# Substitutions in a minibinder against a Bacteroidota cupin protein

An isoleucine on a strand near the target's C-terminus lies amid a cluster of nonpolar binder side chains. The target is a cupin domain-containing protein from Bacteroidota, and the binder has 78 residues. All structures and outcomes here are computed, so they express a model's expectation and not an experimental measurement.

Target sequence: MTMQRKLVHILFLLIISMNANAQQAVARKDLLAVTFDSRAVDNVQAKEITMGAAQRAPLHRHPCPVVGYITEGTLIYQIQGQPAQTLNKGDAFYEPAETEIARFDNASASAPLKFIVFYLSTGEQPLIEILTKASNK

Starting binder sequence: SRDSVRLRLDGDFDNADELLAWLDSVDQFDPFGEAFDPEGGERIIALLEEAIETASDENRPKLEEQLRRWRERLAASQ

Folding the sequences together gives this model.
């Protein structure tokens, strides 16, 4: 093997080694961990929802646990009686079963909010109840 | 089976402005693309008919437009 061929093999091995050193391990990021009372779940529905600029959801609740993930934009999220939260792309959220959601609003006047929700239900029932007033006085 | 939306109208609105604001939020949320709630729809129509009887000149045309829209939704769901 000539000196030039040895140098090319050494350079190739170095390039391979540099690329292997740059490879990252599988990254894991904790987004959500919640505990709720044991319940049957025999149905999961996933929806992708887009809320346009400045759109707001009415006061509502779900008969089942709902988990979600924001893919675009900014959400103002508030459980009735708790402080509001500002959630962004890459954040997860949890709407507990039978819990009034006071705010679920697109925070932006100019950009859409997009998110995926998963309904963890126990068969046929309304997935959302829209309310006129909070039950607490 | 339905992944429907239900309307729960657990009381009266204090005034026509609150009713109109709430109806605007329901319309923007678009709950009837999945399934229509005819009991909720009939209750909204009754609330709108009552509100129109005492409506201000400013609010009457807004309430009448909402009543027309909700009547169309109910009719389309039959």
């Amino acid at each position: 093997m000539t000196m030039q061929r040895k140098l090319v093999h050494i350079l190739f091995l170095l390039i391979i080694s540099m690329n292997a050193n740059a490879q990252q391990a599988v990254a894991r990021k904790d987004l959500l961990a919640v505990t709720f009372d044991s319940r049957a779940v025999d149905n999961v529905q996933a929806k992708e929802i887009t809320m346009g600029a400045a759109q707001r959801a009415p006061l509502h609740r779900h008969p089942c646990p709902v988990v979600g993930y924001i893919t675009e934009g900014t959400l103002i999220y508030q459980i009735q009686g708790q402080p509001a939260q500002t959630l962004n792309k890459g954040d997860a959220f949890y709407e507990p079963a039978e819990t009034e959601i006071a705010r679920f609003d697109n925070a932006s006047a100019s950009a859409p909010l997009k998110f995926i929700v998963f309904y963890l239900s126990t068969g046929e029932q309304p997935l959302i109840e829209i309310l006129t007033k909070a039950s607490n006085k | 089976s339905r992944d429907s939306v239900r309307l729960r109208l657990d009381g009266d609105f204090d005034n026509a402005d609150e009713l109109l604001a709430w109806l605007d939020s329901v319309d923007q949320f678009d709950p009837f693309g999945e399934a229509f709630d005819p009991e909720g729809g009939e209750r909204i129509i009754a609330l709108l008919e009552e509100a129109i009887e005492t409506a201000s000149d400013e609010n009457r045309p807004k309430l009448e437009e909402q009543l027309r829209r909700w009547r169309e939704r109910l009719a389309a769901s039959q």

That isoleucine is target I130. In the starting design, the binder's first strand forms backbone hydrogen bonds along target L127 to T132, while binder V5, L7, W22, F29 and P31 surround I130. Binder D14 and E34 form salt bridges with target K133 and K47, respectively. Each mutant is made from the running best and compared with it, and all substitutions are in the binder.

## V26I

V26I is predicted to be neutral. In the binder's first helix, valine only grazes target I130, whereas the larger isoleucine rests against it. Binder L9 meanwhile loses contact with target T132, which may offset any gain. The starting design remains the running best.

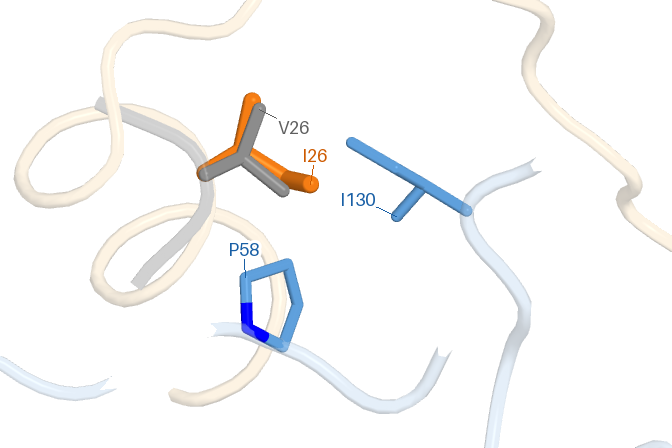
V26I beside target P58 and I130, with the old side chain in gray, the new one in orange and target residues in blue. In every panel, a dashed line is a polar contact in that particular model; the description keeps to bonds found in a majority of the models.

## D3E, S4P and F29Y

Together, D3E, S4P and F29Y are predicted to weaken binding. Beforehand, D3 touches target L127, S4 hydrogen-bonds to its backbone, and F29 lies against target A57, P58, I128 and I130. The mutant cannot be placed reliably and is dropped. Proline lacks an amide hydrogen and could disturb backbone pairing, but no single substitution can be blamed.

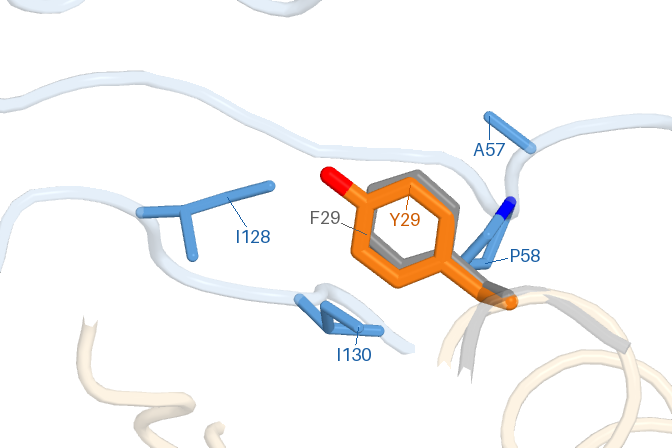
F29Y with target A57, P58, I128 and I130.

## F13L

With F13L, predicted binding is unchanged. Leucine sits against target T132 just as phenylalanine does, suggesting that this loop position does not require an aromatic ring. The running best keeps F13.

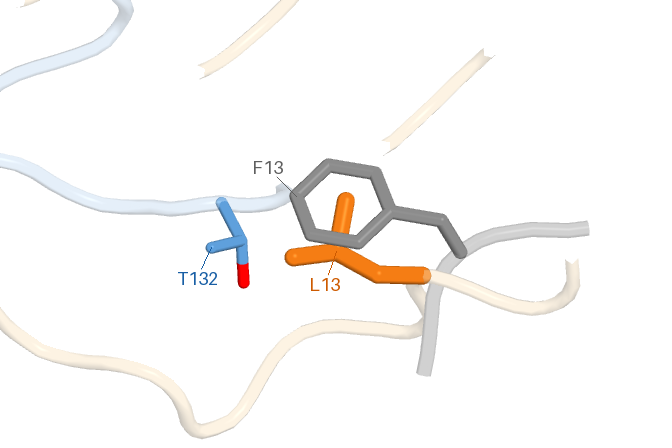
F13L next to target T132.

## V26T

V26T is also computed to be neutral. Threonine brushes target P58 and I130, where valine brushes only I130, and binder S4 gains side-chain contact with target L127. Since both a larger and a more polar residue are tolerated, position 26 appears peripheral. Valine stays.

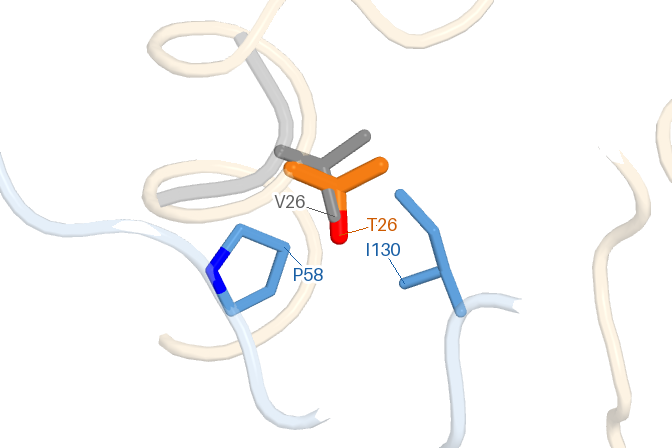
V26T with target P58 and I130.

## S4Q

The modelled interface improves with S4Q, and this mutant becomes the running best. Both serine and glutamine make a backbone hydrogen bond to target L127 from the loop preceding the binder's strand. The longer side chain offers more reach to polar partners, but the unchanged contacts do not explain the gain.

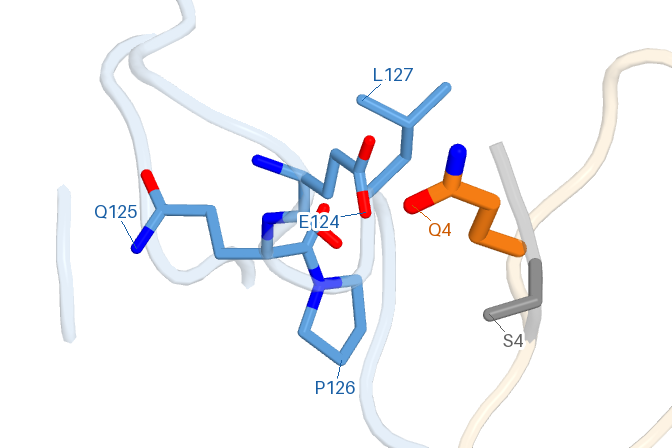
S4Q alongside target E124, Q125, P126 and L127.

## Q4L

Q4L is predicted to be deleterious. Leucine keeps the backbone bond to target L127, adds one to I128 and leans on the L127 side chain, so the added contacts bring no net benefit. This position may prefer a long polar side chain to a nonpolar one of similar size. Q4 is retained.

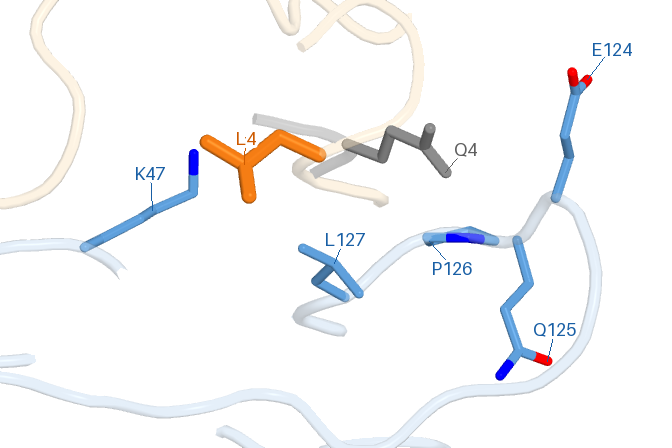
Q4L near target K47 and the stretch from E124 to L127.

## F13N

Predicted binding is sharply reduced by F13N. Phenylalanine rests on target T132, but with asparagine the binder has no dependable placement. Given that leucine is tolerated, the loss of nonpolar bulk is the likely cause. The substitution is discarded.

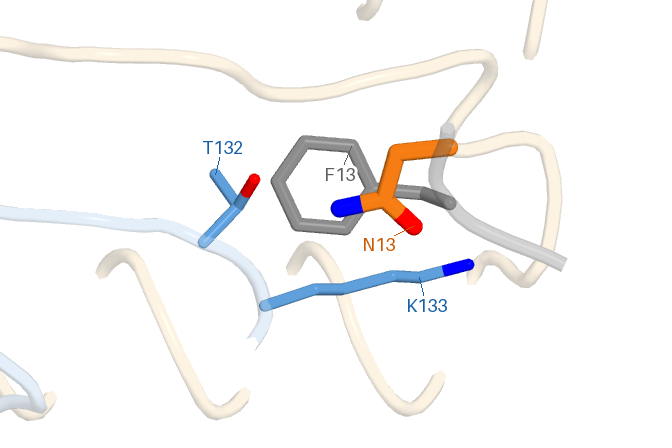
F13N with target T132 and K133.

## R2K, W22R and F29E

The combination of R2K, W22R and F29E is computed to be strongly unfavorable. In the running best, R2 lightly touches target Q45 and L127. W22 covers target I130, L131 and T132 and hydrogen-bonds to the L131 backbone, while F29 meets the patch around target P58.

The mutant's position on the target is uncertain, and it is not kept. Placing charges where aromatic rings cover nonpolar surface is a plausible cause, although the three effects cannot be separated.

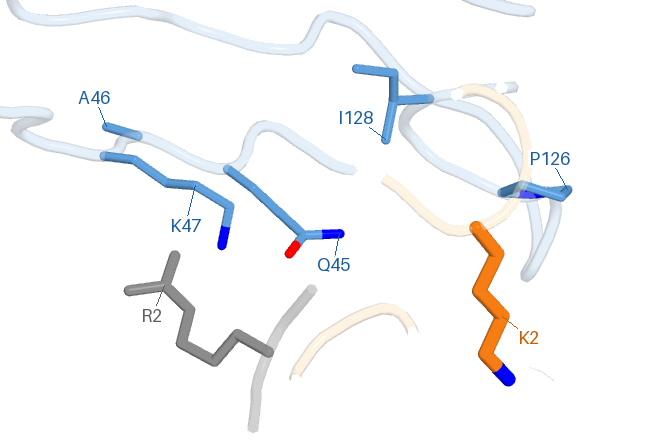
R2K with target Q45, K47, P126 and I128, the mutant laid onto the earlier design's pose.

## L7P

The modelled interface deteriorates severely with L7P. Leucine contacts target I130 from the middle of the binder's strand, whereas proline holds no consistent contact. The binder shifts, Q4 loses its backbone bond to target L127, and V5 leaves target I128 and I130. Proline fits poorly within β-strands and probably disrupts the pairing. The running best is unchanged.

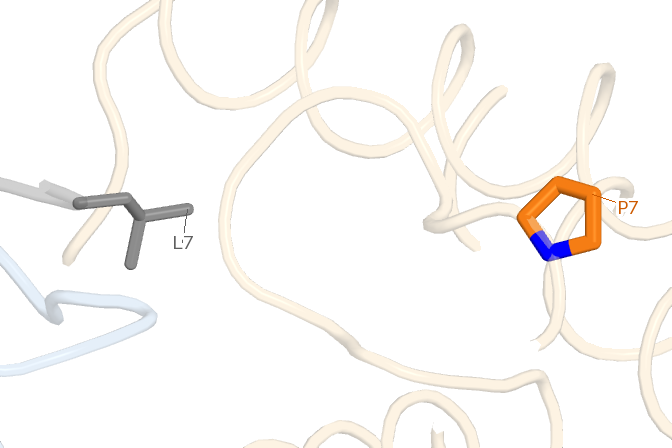
L7P, with the old binder laid onto the new pose and no target residue close enough to draw.

## L7F, G11E and D12E

L7F, G11E and D12E are jointly predicted to strengthen binding, and all three enter the running best. F7 takes over leucine's contact with target I130. In the following loop, E11 keeps glycine's hydrogen bond to target T132 and adds contact with K133, while E12 keeps aspartate's hydrogen bond to K133; both bonds involve backbone. Binder E18 also gains a salt bridge to that lysine.

A larger nonpolar residue at I130 and more acidic groups near K133 could each help, but none of the substitutions is tested alone.

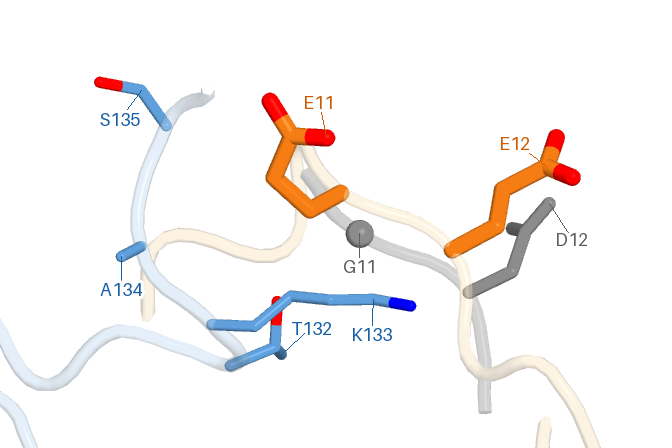
G11E and D12E beside target T132, K133, A134 and S135.

## L9R

L9R is predicted to weaken binding greatly. Leucine and arginine both have only marginal contact with target T132, yet binder P31, far along the chain, loses target I130. These contacts explain little of so large an effect. Leucine may support the binder's own fold, or the added positive charge may be unwelcome near target K133. L9 stays.

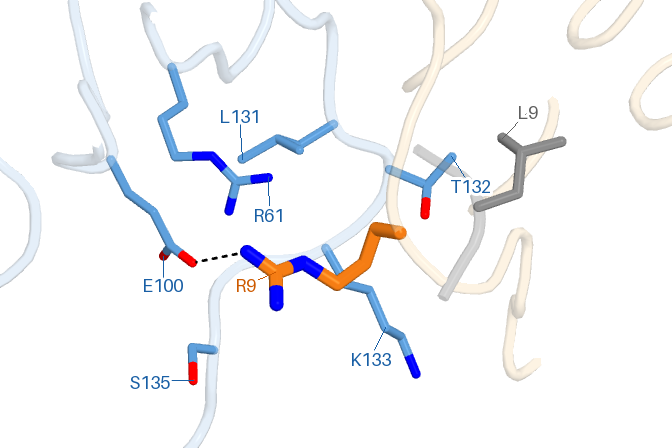
L9R with target R61, E100, L131, T132 and K133.

## F29V

F29V leaves predicted binding about the same. Valine retains contact with target A57 and P58 but no longer reaches I128. Binder V26 now meets target P58, and binder Q28 hydrogen-bonds to the backbone of target R56, perhaps compensating for the missing ring. The running best keeps F29.

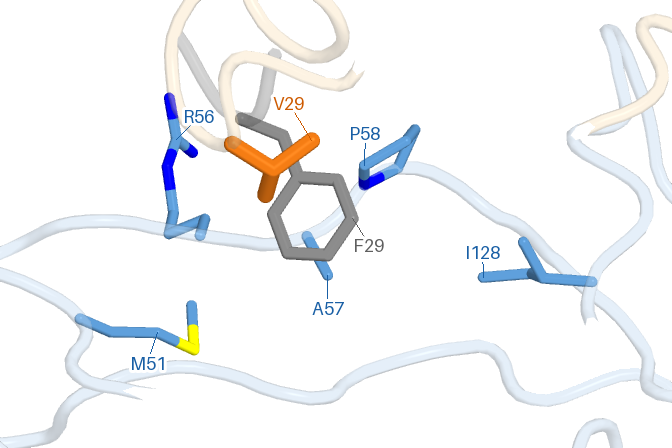
F29V with target M51, R56, A57, P58 and I128.

## F13K

F13K is computed to be highly deleterious. Unlike phenylalanine, lysine fails to settle against target T132 or any other target residue, and binder E11 and E12 lose their hydrogen bonds to target T132 and K133. Together with the leucine and asparagine mutants, this suggests that a nonpolar residue at position 13 holds the loop in place. The mutant is set aside.

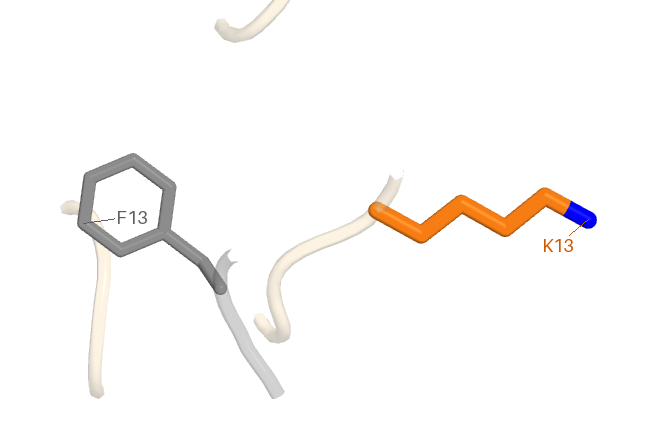
F13K, with the old binder laid onto the new pose and no target residue near enough to show.

## F29W

F29W is predicted to be beneficial and joins the running best. Tryptophan keeps phenylalanine's contacts with target A57 and P58 and exchanges I128 for I130. Binder Q28 gains contact with target R56 and a hydrogen bond to its backbone, while binder R2 loses target G123 and E124, and binder V5 loses target I130.

The broad indole may cover this patch more fully. Size alone is an incomplete explanation, however, since valine fares about as well as phenylalanine.

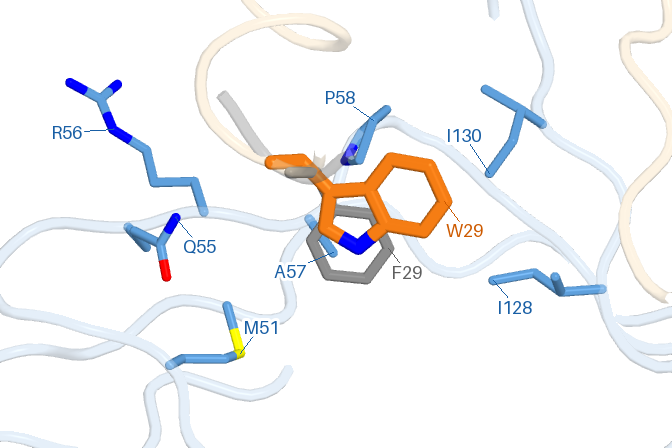
F29W with target M51, R56, A57, P58, I128 and I130.

## R6Y, F7W and W29Y

With R6Y, F7W and W29Y together, predicted binding falls steeply. In the running best, R6 lies against target P126 and pairs with the I128 and I130 backbone, F7 contacts I130, and W29 spans target A57, P58 and I130. No trustworthy arrangement emerges for the mutant, which is discarded.

Bulkier rings may crowd the strand, or the tyrosine hydroxyl may suit the nonpolar patch poorly. Y29 occurs in both this and an earlier unfavorable mutant, but never alone.

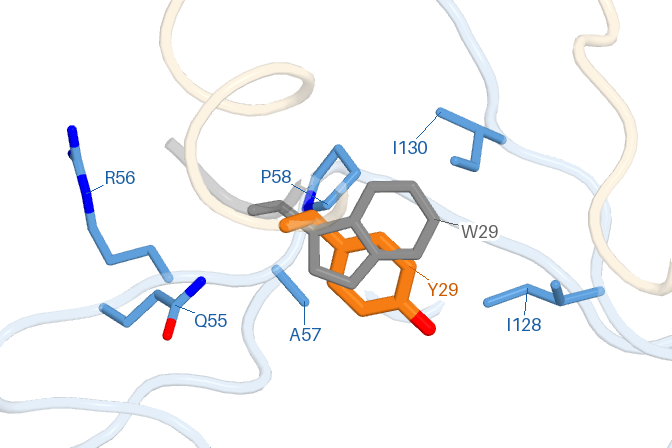
W29Y with target Q55, R56, A57, P58, I128 and I130.

## V5T

V5T is computed to be favorable and becomes the running best. Threonine, β-branched like valine and well suited to a strand, keeps the contact with target I128 and also reaches I130. Binder R2 gains hydrogen bonds to target N43, S121 and the G123 backbone. Binder Q4 loses a hydrogen bond to target Q45, and binder Q28 loses some contact with target Q55 and R56. The benefit may come partly from this resettling of the N-terminus.

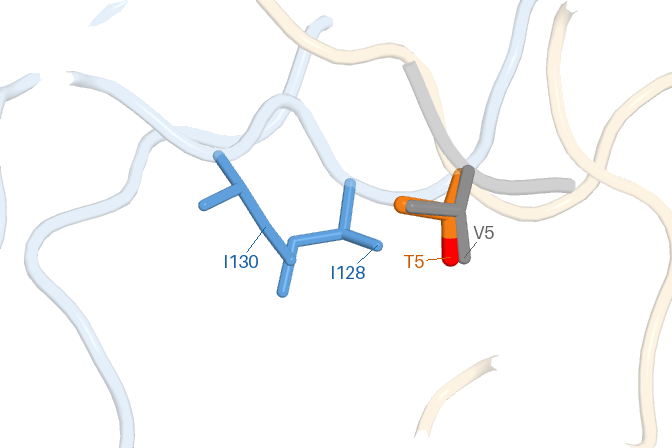
V5T against target I128 and I130.

## The final design

The best design overall carries S4Q, V5T, L7F, G11E, D12E and F29W. It is predicted to bind far more strongly than the starting design, and its interface is modelled with confidence.

Final binder sequence: SRDQTRFRLDEEFDNADELLAWLDSVDQWDPFGEAFDPEGGERIIALLEEAIETASDENRPKLEEQLRRWRERLAASQ

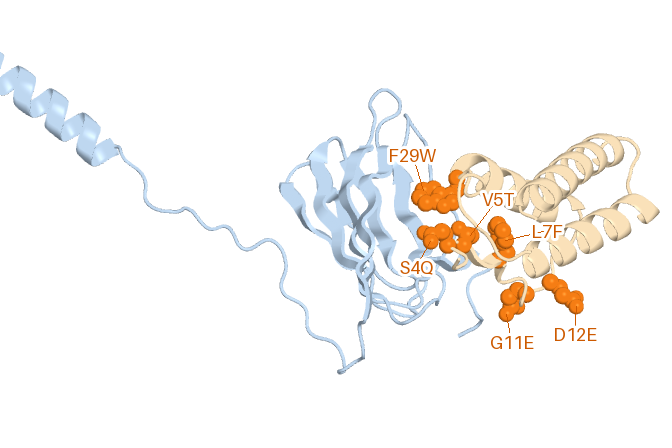
The whole final complex, with the target in pale blue, the binder in pale orange and side chains that differ from the start as orange spheres.

## What the target wants from a binder

The predictions favor a binder strand that pairs with target L127 to I130, with a small β-branched residue at position 5 and a bulky nonpolar one at 7 against I130. Binder W22 covers target I130 to T132, although it is never varied alone. Tryptophan is the best residue tried at 29, where it finally meets target M51, A57 and P58. Position 13 needs a nonpolar side chain, phenylalanine or leucine, against target T132, whereas position 26 is permissive.

Polar residues line the edges of the final model. Glutamine, preferred at 4, hydrogen-bonds to target K47, which also pairs with binder E34. Binder R2 reaches target N43 and S121, binder R6 and R8 pair with target E129, and an acidic cluster including binder D14 and E18 meets target K133.

The predictions argue against proline within the strand, leucine at 4, arginine at 9, and asparagine or lysine at 13. Charges at 22 and 29 and tyrosine at 29 also warrant caution, though that evidence comes only from combined substitutions.